# Reshaping a nanobody against a putative acetyltransferase

A phenylalanine on a strand, with isoleucines and acidic side chains for company, was the most distinctive residue of this site on a putative acetyltransferase from Negativicutes. The binder was a 117-residue nanobody.

Target sequence: MLHAEFLEHLIEDEEKIRQEVFVSEQGFENEFDDIDNIATHMTLYNDADAVGCCRFFPGEEKGEYIIGRMAVRKASRGQSMGRRILEMAIQHLKDTGASKISLSAQVQAKGFYEALGFQAKGNVYMDEHCPHIHMEKLL

Starting nanobody: QLQLVESGGGLVQAGGSMRLSCAASGSIIGSVMGWHRQAPGKQRELVAAILVDLAKYDDSVKGRFTISRDNTKNTVYLQMNSLKVEDTAVYYCARTLWEDPPKPQYWGQGTQVTVSS

Predicted structure:
């Protein structure tokens, strides 16, 4: 049974997922930062198993929230868990009064976010291993 | 390159107060600003962080410390009240950008706070 936990702090289950996905698989350095100390953290569980996560925090514009660090464990991919994580996070933010969600997407994932109603804003930029693009969704 | 300079540290008796400042060489808008501390023989730990109007505190300092920011001066403050000997540490200012991909945090050089009994 899928369920989401929303917490005001980073937990070990999320930490392991991000280590696996962003550090081990993708080679990013500096994965963990002070945003982890201020953000709301979502972990998606299938029964006892943590399958994916994201974090979100306020942006500079009133009513804006930024979603980042969206990850699905390798063993859980191909089951639409990324969509479920994002849909649950968006609904939670709607319920708490958010009016806009922003994120920085890897370009290869642009179509995924577009299918969920995000629109690209600005230009593609390169950093480390992956091109990225800013995307927004009005709620 | 953004630079952070802490000031305001020094010696203070237990129960006293002290205000730390962190001056940035550029805009702090669009970032999480934080204060960390490192006591001798311990790991660096977060004390307080602020993003826009949201502030978070380590449990050990809640009710005693207040973080604030002045965007027009690009400065972050830590007001420390009811100081305890265990608050003795080097205090570091940090800046974290929310942009992906992840980037290194920017750190100041630190300022020593010593609380005597």
């Amino acid at each position: 049974m899928l369920h989401a936990e929303f917490l005001e702090h980073l937990i070990e289950d999320e930490e392991k997922i991000r280590q696996e996905v962003f550090v081990s698989e993708q080679g990013f350095e500096n994965e963990f930062d002070d945003i982890d100390n201020i953000a709301t953290h979502m972990t998606l569980y299938n029964d006892a198993d943590a399958v994916g996560c994201c974090r979100f925090f306020p942006g500079e514009e009133k009513g804006e929230y930024i979603i980042g660090r969206m990850a699905v464990r390798k063993a859980s991919r191909g089951q639409s868990m990324g969509r479920r994580i994002l849909e649950m996070a968006i609904q939670h933010l709607k319920d708490t009064g958010a009016s806009k969600i922003s994120l920085s997407a890897q370009v290869q994932a642009k179509g995924f976010y577009e299918a969920l109603g995000f629109q690209a804003k600005g230009n593609v930029y390169m950093d480390e291993h992956c091109p990225h693009i800013h995307m927004e969704k009005l709620l | 390159q953004l630079q952070l300079v802490e000031s305001g540290g020094g010696l203070v008796q237990a129960g006293g107060s002290m205000r730390l400042s962190c001056a940035a060489s550029g805009s702090i808008i669009g970032s999480v600003m934080g204060w960390h501390r490192q006591a001798p023989g311990k790991q660096r730990e977060l004390v307080a962080a602020i993003l826009v109007d949201l502030a978070k505190y380590d449990d050990s300092v809640k009710g005693r410390f207040t973080i604030s920011r002045d965007n027009t001066k690009n400065t972050v403050y830590l007001q420390m009240n009811s100081l305890k000997v265990e608050d003795t540490a080097v205090y570091y200012c940090a800046r974290t950008l929310w942009e992906d991909p992840p980037k290194p945090q920017y750190w100041g050089q630190g300022t020593q706070v010593t609380v005597s009994s």

All structures and shifts in binding were predicted by computation, and none was checked by experiment. Numbering runs sequentially along each chain and follows no antibody scheme. Each mutant was made from the incumbent, the best design up to that point, and compared with it.

## V52S

The binder's V52 lay in CDR2, the second of its three binding loops. Its contacts were unknown because the starting design could not be placed reliably on the target. Bearing V52S, the binder was predicted to bind less strongly, and the change was dropped. The mutant's placement was also uncertain, so no structural explanation was available.

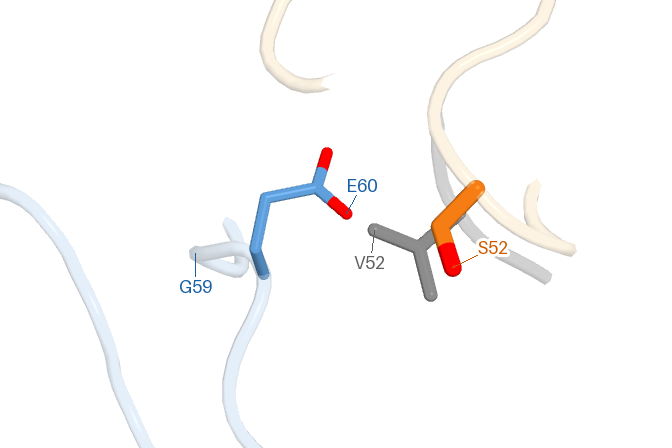
V52S is shown with the old side chain in gray, the new one in orange, and target residues G59 and E60 in blue. In every panel, a dashed line is a polar contact in that particular model; the text follows the consensus of the predictions, so the two can differ.

## W98Y

The binder's W98, in CDR3, likewise had no assignable contacts. With W98Y, predicted binding came out stronger, and this mutant became the incumbent. It had a defined pose, with Y98 against target I35, F57 and I66. The smaller aromatic ring may have fitted this hydrophobic patch more readily than tryptophan.

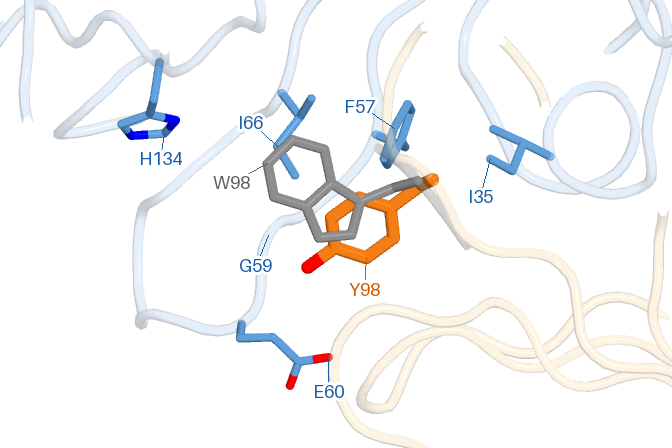
W98Y is shown with target I35, F57, G59, E60, I66 and H134.

## T96V

In CDR3, T96 rested against target D33 and I35. The binder bearing T96V outperformed the incumbent by a wide predicted margin and replaced it.

V96 kept the same partners. Valine resembles threonine with a methyl in place of the hydroxyl, which probably suited the nonpolar I35. Elsewhere, binder H36 met target D34, binder P102 met target Y125, and Y98 traded its I35 contact for a hydrogen bond to target E60. Binder D100 lost a salt bridge to target R69.

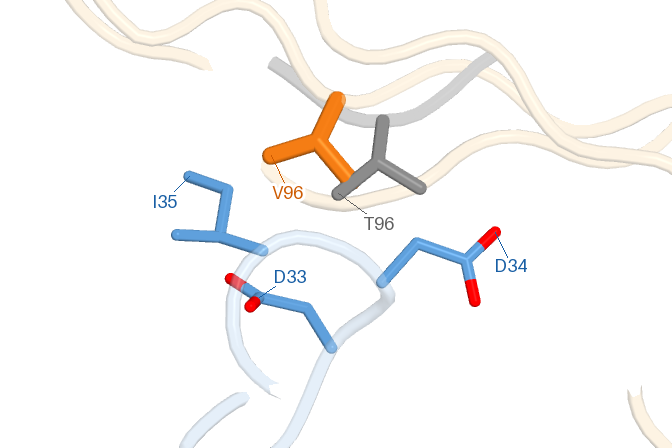
T96V is shown beside target D33, D34 and I35.

## Y98P

The binder's Y98 lay against target F57 and I66 and hydrogen-bonded to E60. With Y98P, the binder was expected to stick far worse than the incumbent, so tyrosine stayed. Proline touched target I35 and F57 but missed I66 and E60, while binder P101 and P102 left target Y125 for F28. Proline's short reach and constrained backbone probably rearranged the loop.

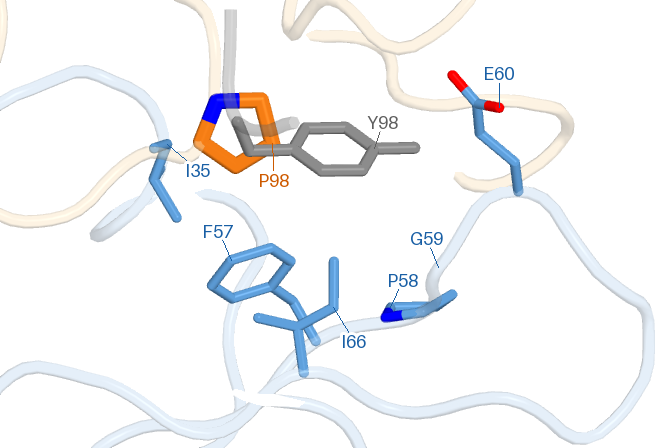
Y98P is shown with target I35, F57, E60 and I66 among its neighbours.

## A49I

A49, in CDR2, touched I38 on a target helix. In the model, A49I made the binder inferior to the incumbent, and it was discarded. Isoleucine kept I38 and added target D34, but binder V32 and H36 both lost D34. The extra bulk may have displaced useful neighbours.

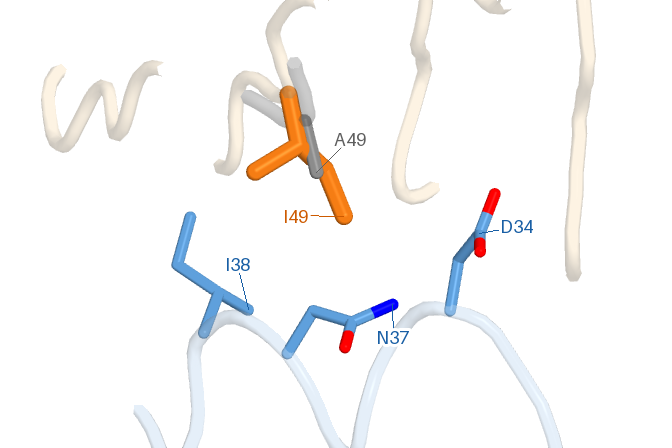
A49I is shown beside target D34, N37 and I38.

## S31N

S31, in CDR1, only grazed target E60. Bearing S31N, the binder was predicted to bind much less strongly, and serine was retained. N31 found no lasting partner, binder Y98 lost its hydrogen bond to target E60, and binder P101 and P102 left target Y125. Serine's small size may have mattered for loop shape more than for direct contact.

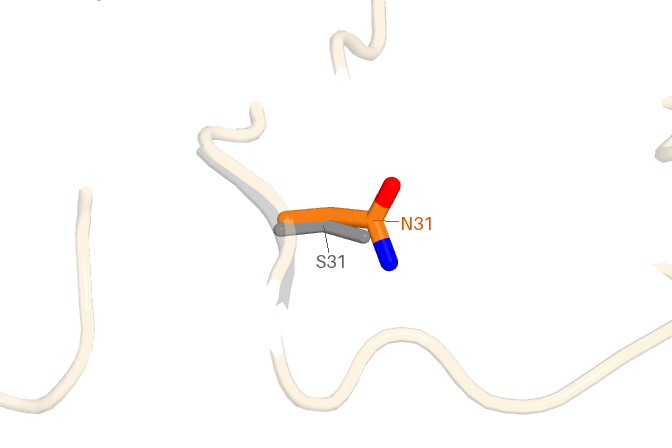
S31N is shown with no target residue near enough to draw.

## S31D+G34A

In CDR1, S31 lightly touched target E60, and G34 lightly touched target D34. With S31D+G34A, computed binding came out far weaker than for the incumbent, and neither change was kept.

The binder's A34 pressed against target D34, D31 had no stable contact, and the pose shifted. Binder I29 and G30 lost target E60, and Y98 lost target F57. Repulsion from the acidic surface or crowding by the new methyl could have been responsible, but the two changes were not separated.

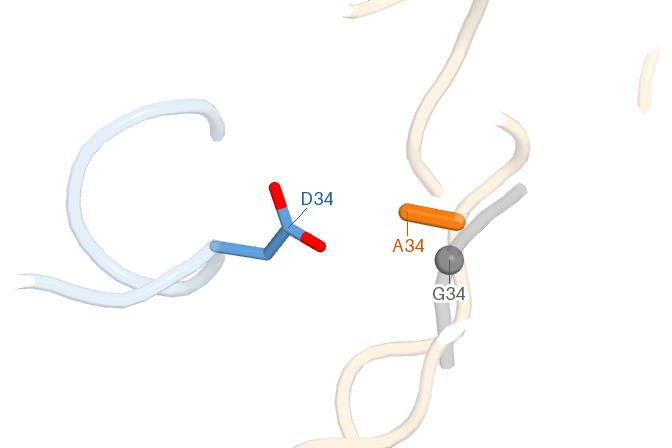
G34A is shown beside target D34.

## Q105L

Q105, in CDR3, contacted target D33 and D34 and hydrogen-bonded to the D34 backbone. The binder bearing Q105L greatly underperformed the incumbent in the prediction and was set aside. It no longer had a reliable pose. Leucine's side chain cannot form hydrogen bonds, so a polar anchor was plausibly lost.

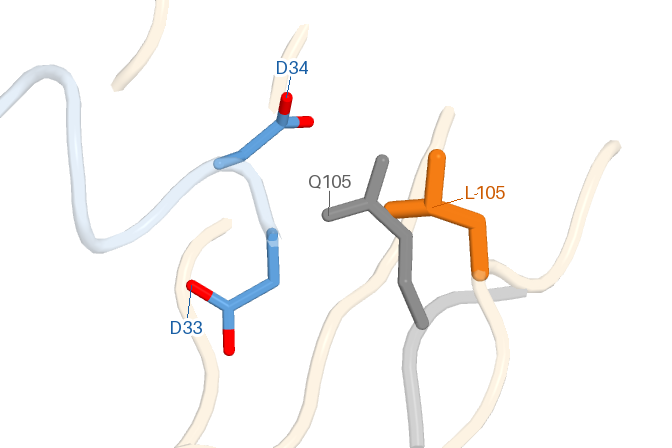
Q105L is shown beside target D33 and D34.

## L54W

L54, in CDR2, leaned on target I38. The binder bearing L54W was predicted to stick far worse than the incumbent, and leucine stayed. No dependable pose emerged, so crowding by the large indole ring remained only a guess.

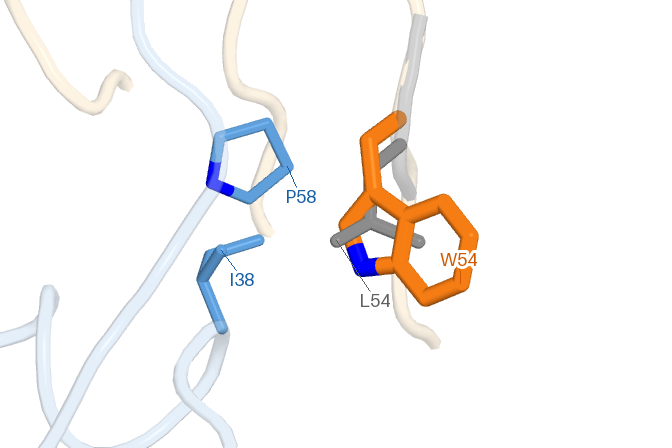
L54W is shown with target I38 and P58.

## A55M

A55, also in CDR2, had no consistent contact with the target. In predicted binding, A55M left the binder on par with the incumbent, and it was not adopted. Methionine found no steady partner either, which probably explained the lack of effect.

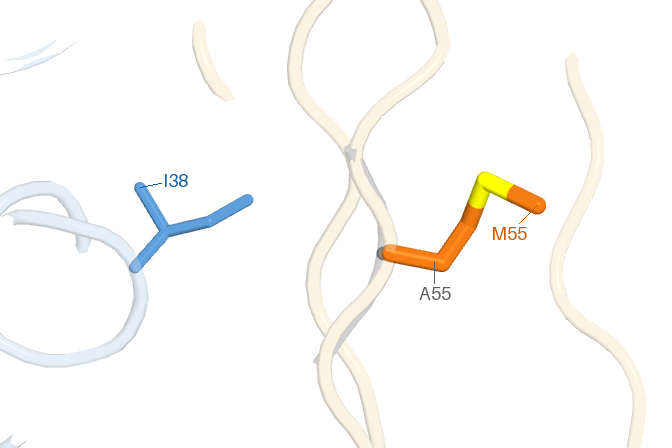
A55M is shown with target I38.

## Y98K

The binder's Y98 still contacted target F57 and I66, with a hydrogen bond to E60. Bearing Y98K, the binder was computed to bind much less strongly, and the incumbent stood.

Lysine ran along target F57, G59, E60 and I66 and formed a salt bridge with E60, while binder P102 lost target Y125. A flexible, charged chain was probably a poor substitute for a flat ring on this hydrophobic patch, even with a new charge pair.

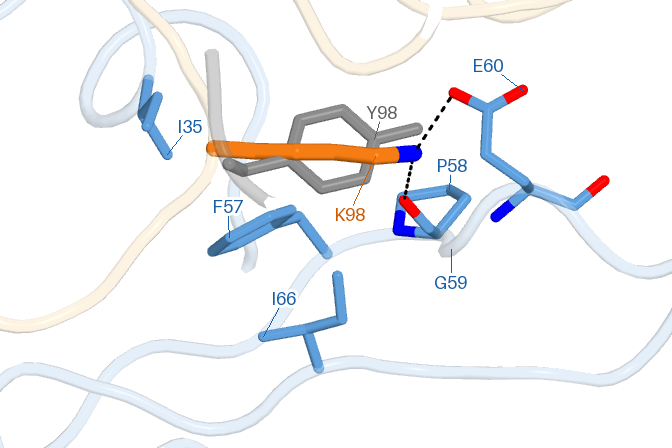
Y98K is shown with target I35, F57, P58, G59, E60 and I66.

## S31R

The binder's S31 had only its glancing contact with target E60. With S31R, modelled binding came out far weaker than for the incumbent, and the change was rejected. Arginine made no stable contact, the pose moved, and binder G30 and Y98 lost their hydrogen bonds to E60. Neutral, acidic and basic replacements had all fared badly, the acidic one in a pair, suggesting that size mattered more than charge.

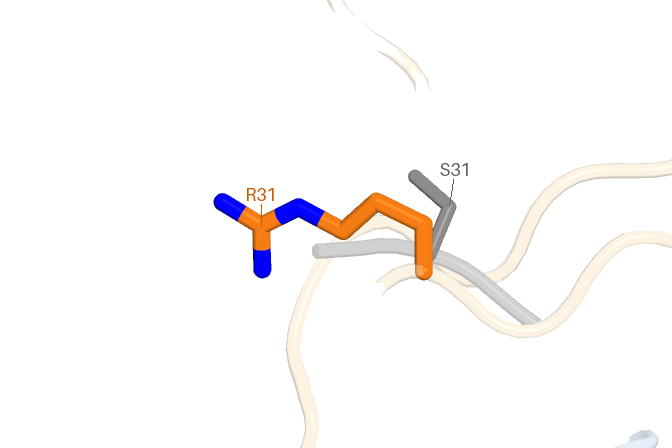
S31R is shown with no target residue within drawing range.

## V32A+D100Q

V32, in CDR1, touched target D34 and I35, whereas D100, in CDR3, had no steady partner. The binder bearing V32A+D100Q outperformed the incumbent in the prediction, and both changes were carried forward.

A32 kept only I35, Q100 settled against target Y125 and H134, and binder Y98 regained target I35. Removing a negative charge may have helped near target D127, and alanine may have made room around I35. Neither change could be credited alone.

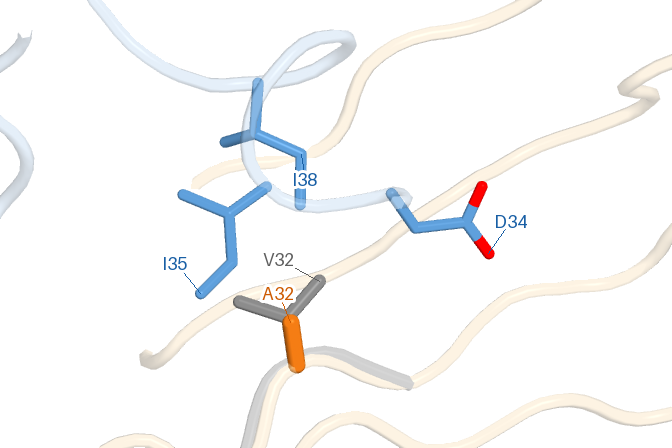
V32A is shown beside target D34, I35 and I38.

## I29R+L51I+A55I

I29, in CDR1, touched target E60. In CDR2, L51 touched target I38, F57 and P58, while A55 had no regular contact. The binder bearing I29R+L51I+A55I was expected to stick better than the incumbent and took its place.

R29 lay against target E60 without a salt bridge. I51 exchanged target P58 for I35, and I55 just brushed I38. Binder V52 gained target G59, and binder Q105 added a hydrogen bond to target D34. Better hydrophobic fit or a more favourable charge could have contributed, but the individual effects were unresolved.

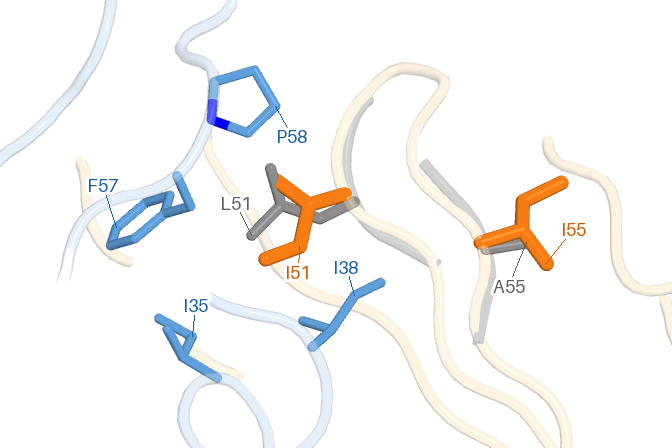
L51I and A55I are shown with target I35, I38, F57 and P58.

## Y98F

In this incumbent, Y98 rested on target I35, F57 and I66. By prediction, Y98F made the binder inferior, so tyrosine was kept.

Phenylalanine held F57 and I66 but lost I35. Binder Q100 left target Y125 and H134, although binder R29 gained a salt bridge to target E60. The hydroxyl may have helped position CDR3, but it had no evident hydrogen bond in this incumbent, so the contacts did not fully explain its value.

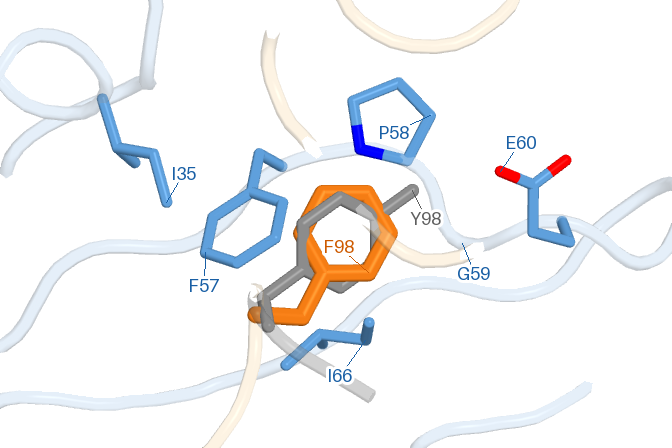
Y98F is shown with target I35, F57, E60 and I66 among the surrounding residues.

## I55F+Q105K

The binder's I55 skimmed target I38, and its Q105 hydrogen-bonded to both the backbone and side chain of target D34. Bearing I55F+Q105K, the binder was predicted to bind much less strongly, and the pair was dropped.

F55 had no lasting contact, and K105 replaced the hydrogen bonds with a salt bridge to D34. Binder H36 lost target D34, and binder K56 lost target I38. Loss of the glutamine amide would fit the Q105L result, though F55 may have shared the blame.

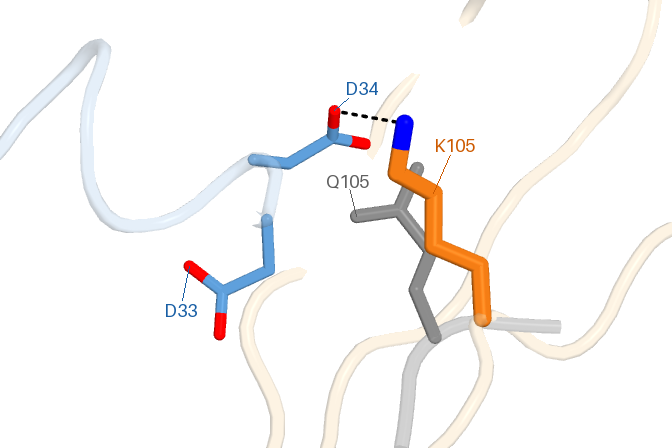
Q105K is shown beside target D33 and D34.

## The best design and what the target wanted

The best design carried I29R+V32A+L51I+A55I+T96V+W98Y+D100Q. It had a confidently modelled interface and was predicted to bind far better than the start.

Final sequence: QLQLVESGGGLVQAGGSMRLSCAASGSIRGSAMGWHRQAPGKQRELVAAIIVDLIKYDDSVKGRFTISRDNTKNTVYLQMNSLKVEDTAVYYCARVLYEQPPKPQYWGQGTQVTVSS

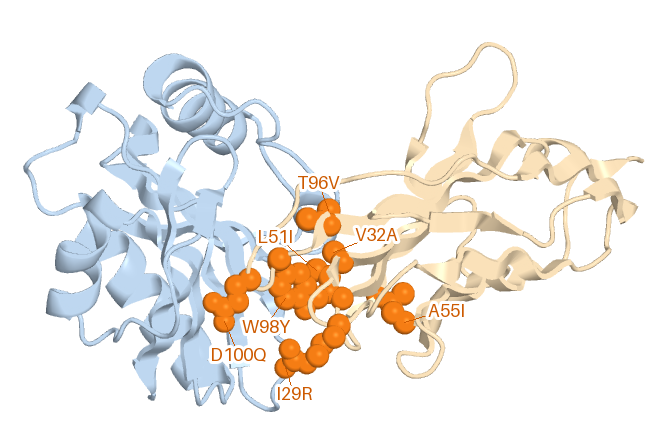
The whole complex is shown with the target in pale blue, the binder in pale orange, and side chains that differ from the start as orange spheres.

The predictions favored hydrophobic cover over target I35, I38, F57 and I66. On the binder, that meant tyrosine at 98 and valine at 96, the two individually supported gains, along with aliphatic side chains at 51 and 54.

Around this patch, they favored well-placed polar groups. Binder Q105 and framework H36 hydrogen-bonded to target D34, while the binder's G30 backbone and framework R69 engaged target E60. Binder Q100, P101 and P102 covered target Y125. The binder's R29, A32, I51, I55 and Q100 were supported only in combination.

The predictions argued against extra bulk at binder positions 31, 49 and 54, serine at 52, and the tested replacements for Y98 and Q105. They also disfavored designs that gave up the ring at 98 or the amide at 105 for a lysine, even when it made a salt bridge to this acidic surface.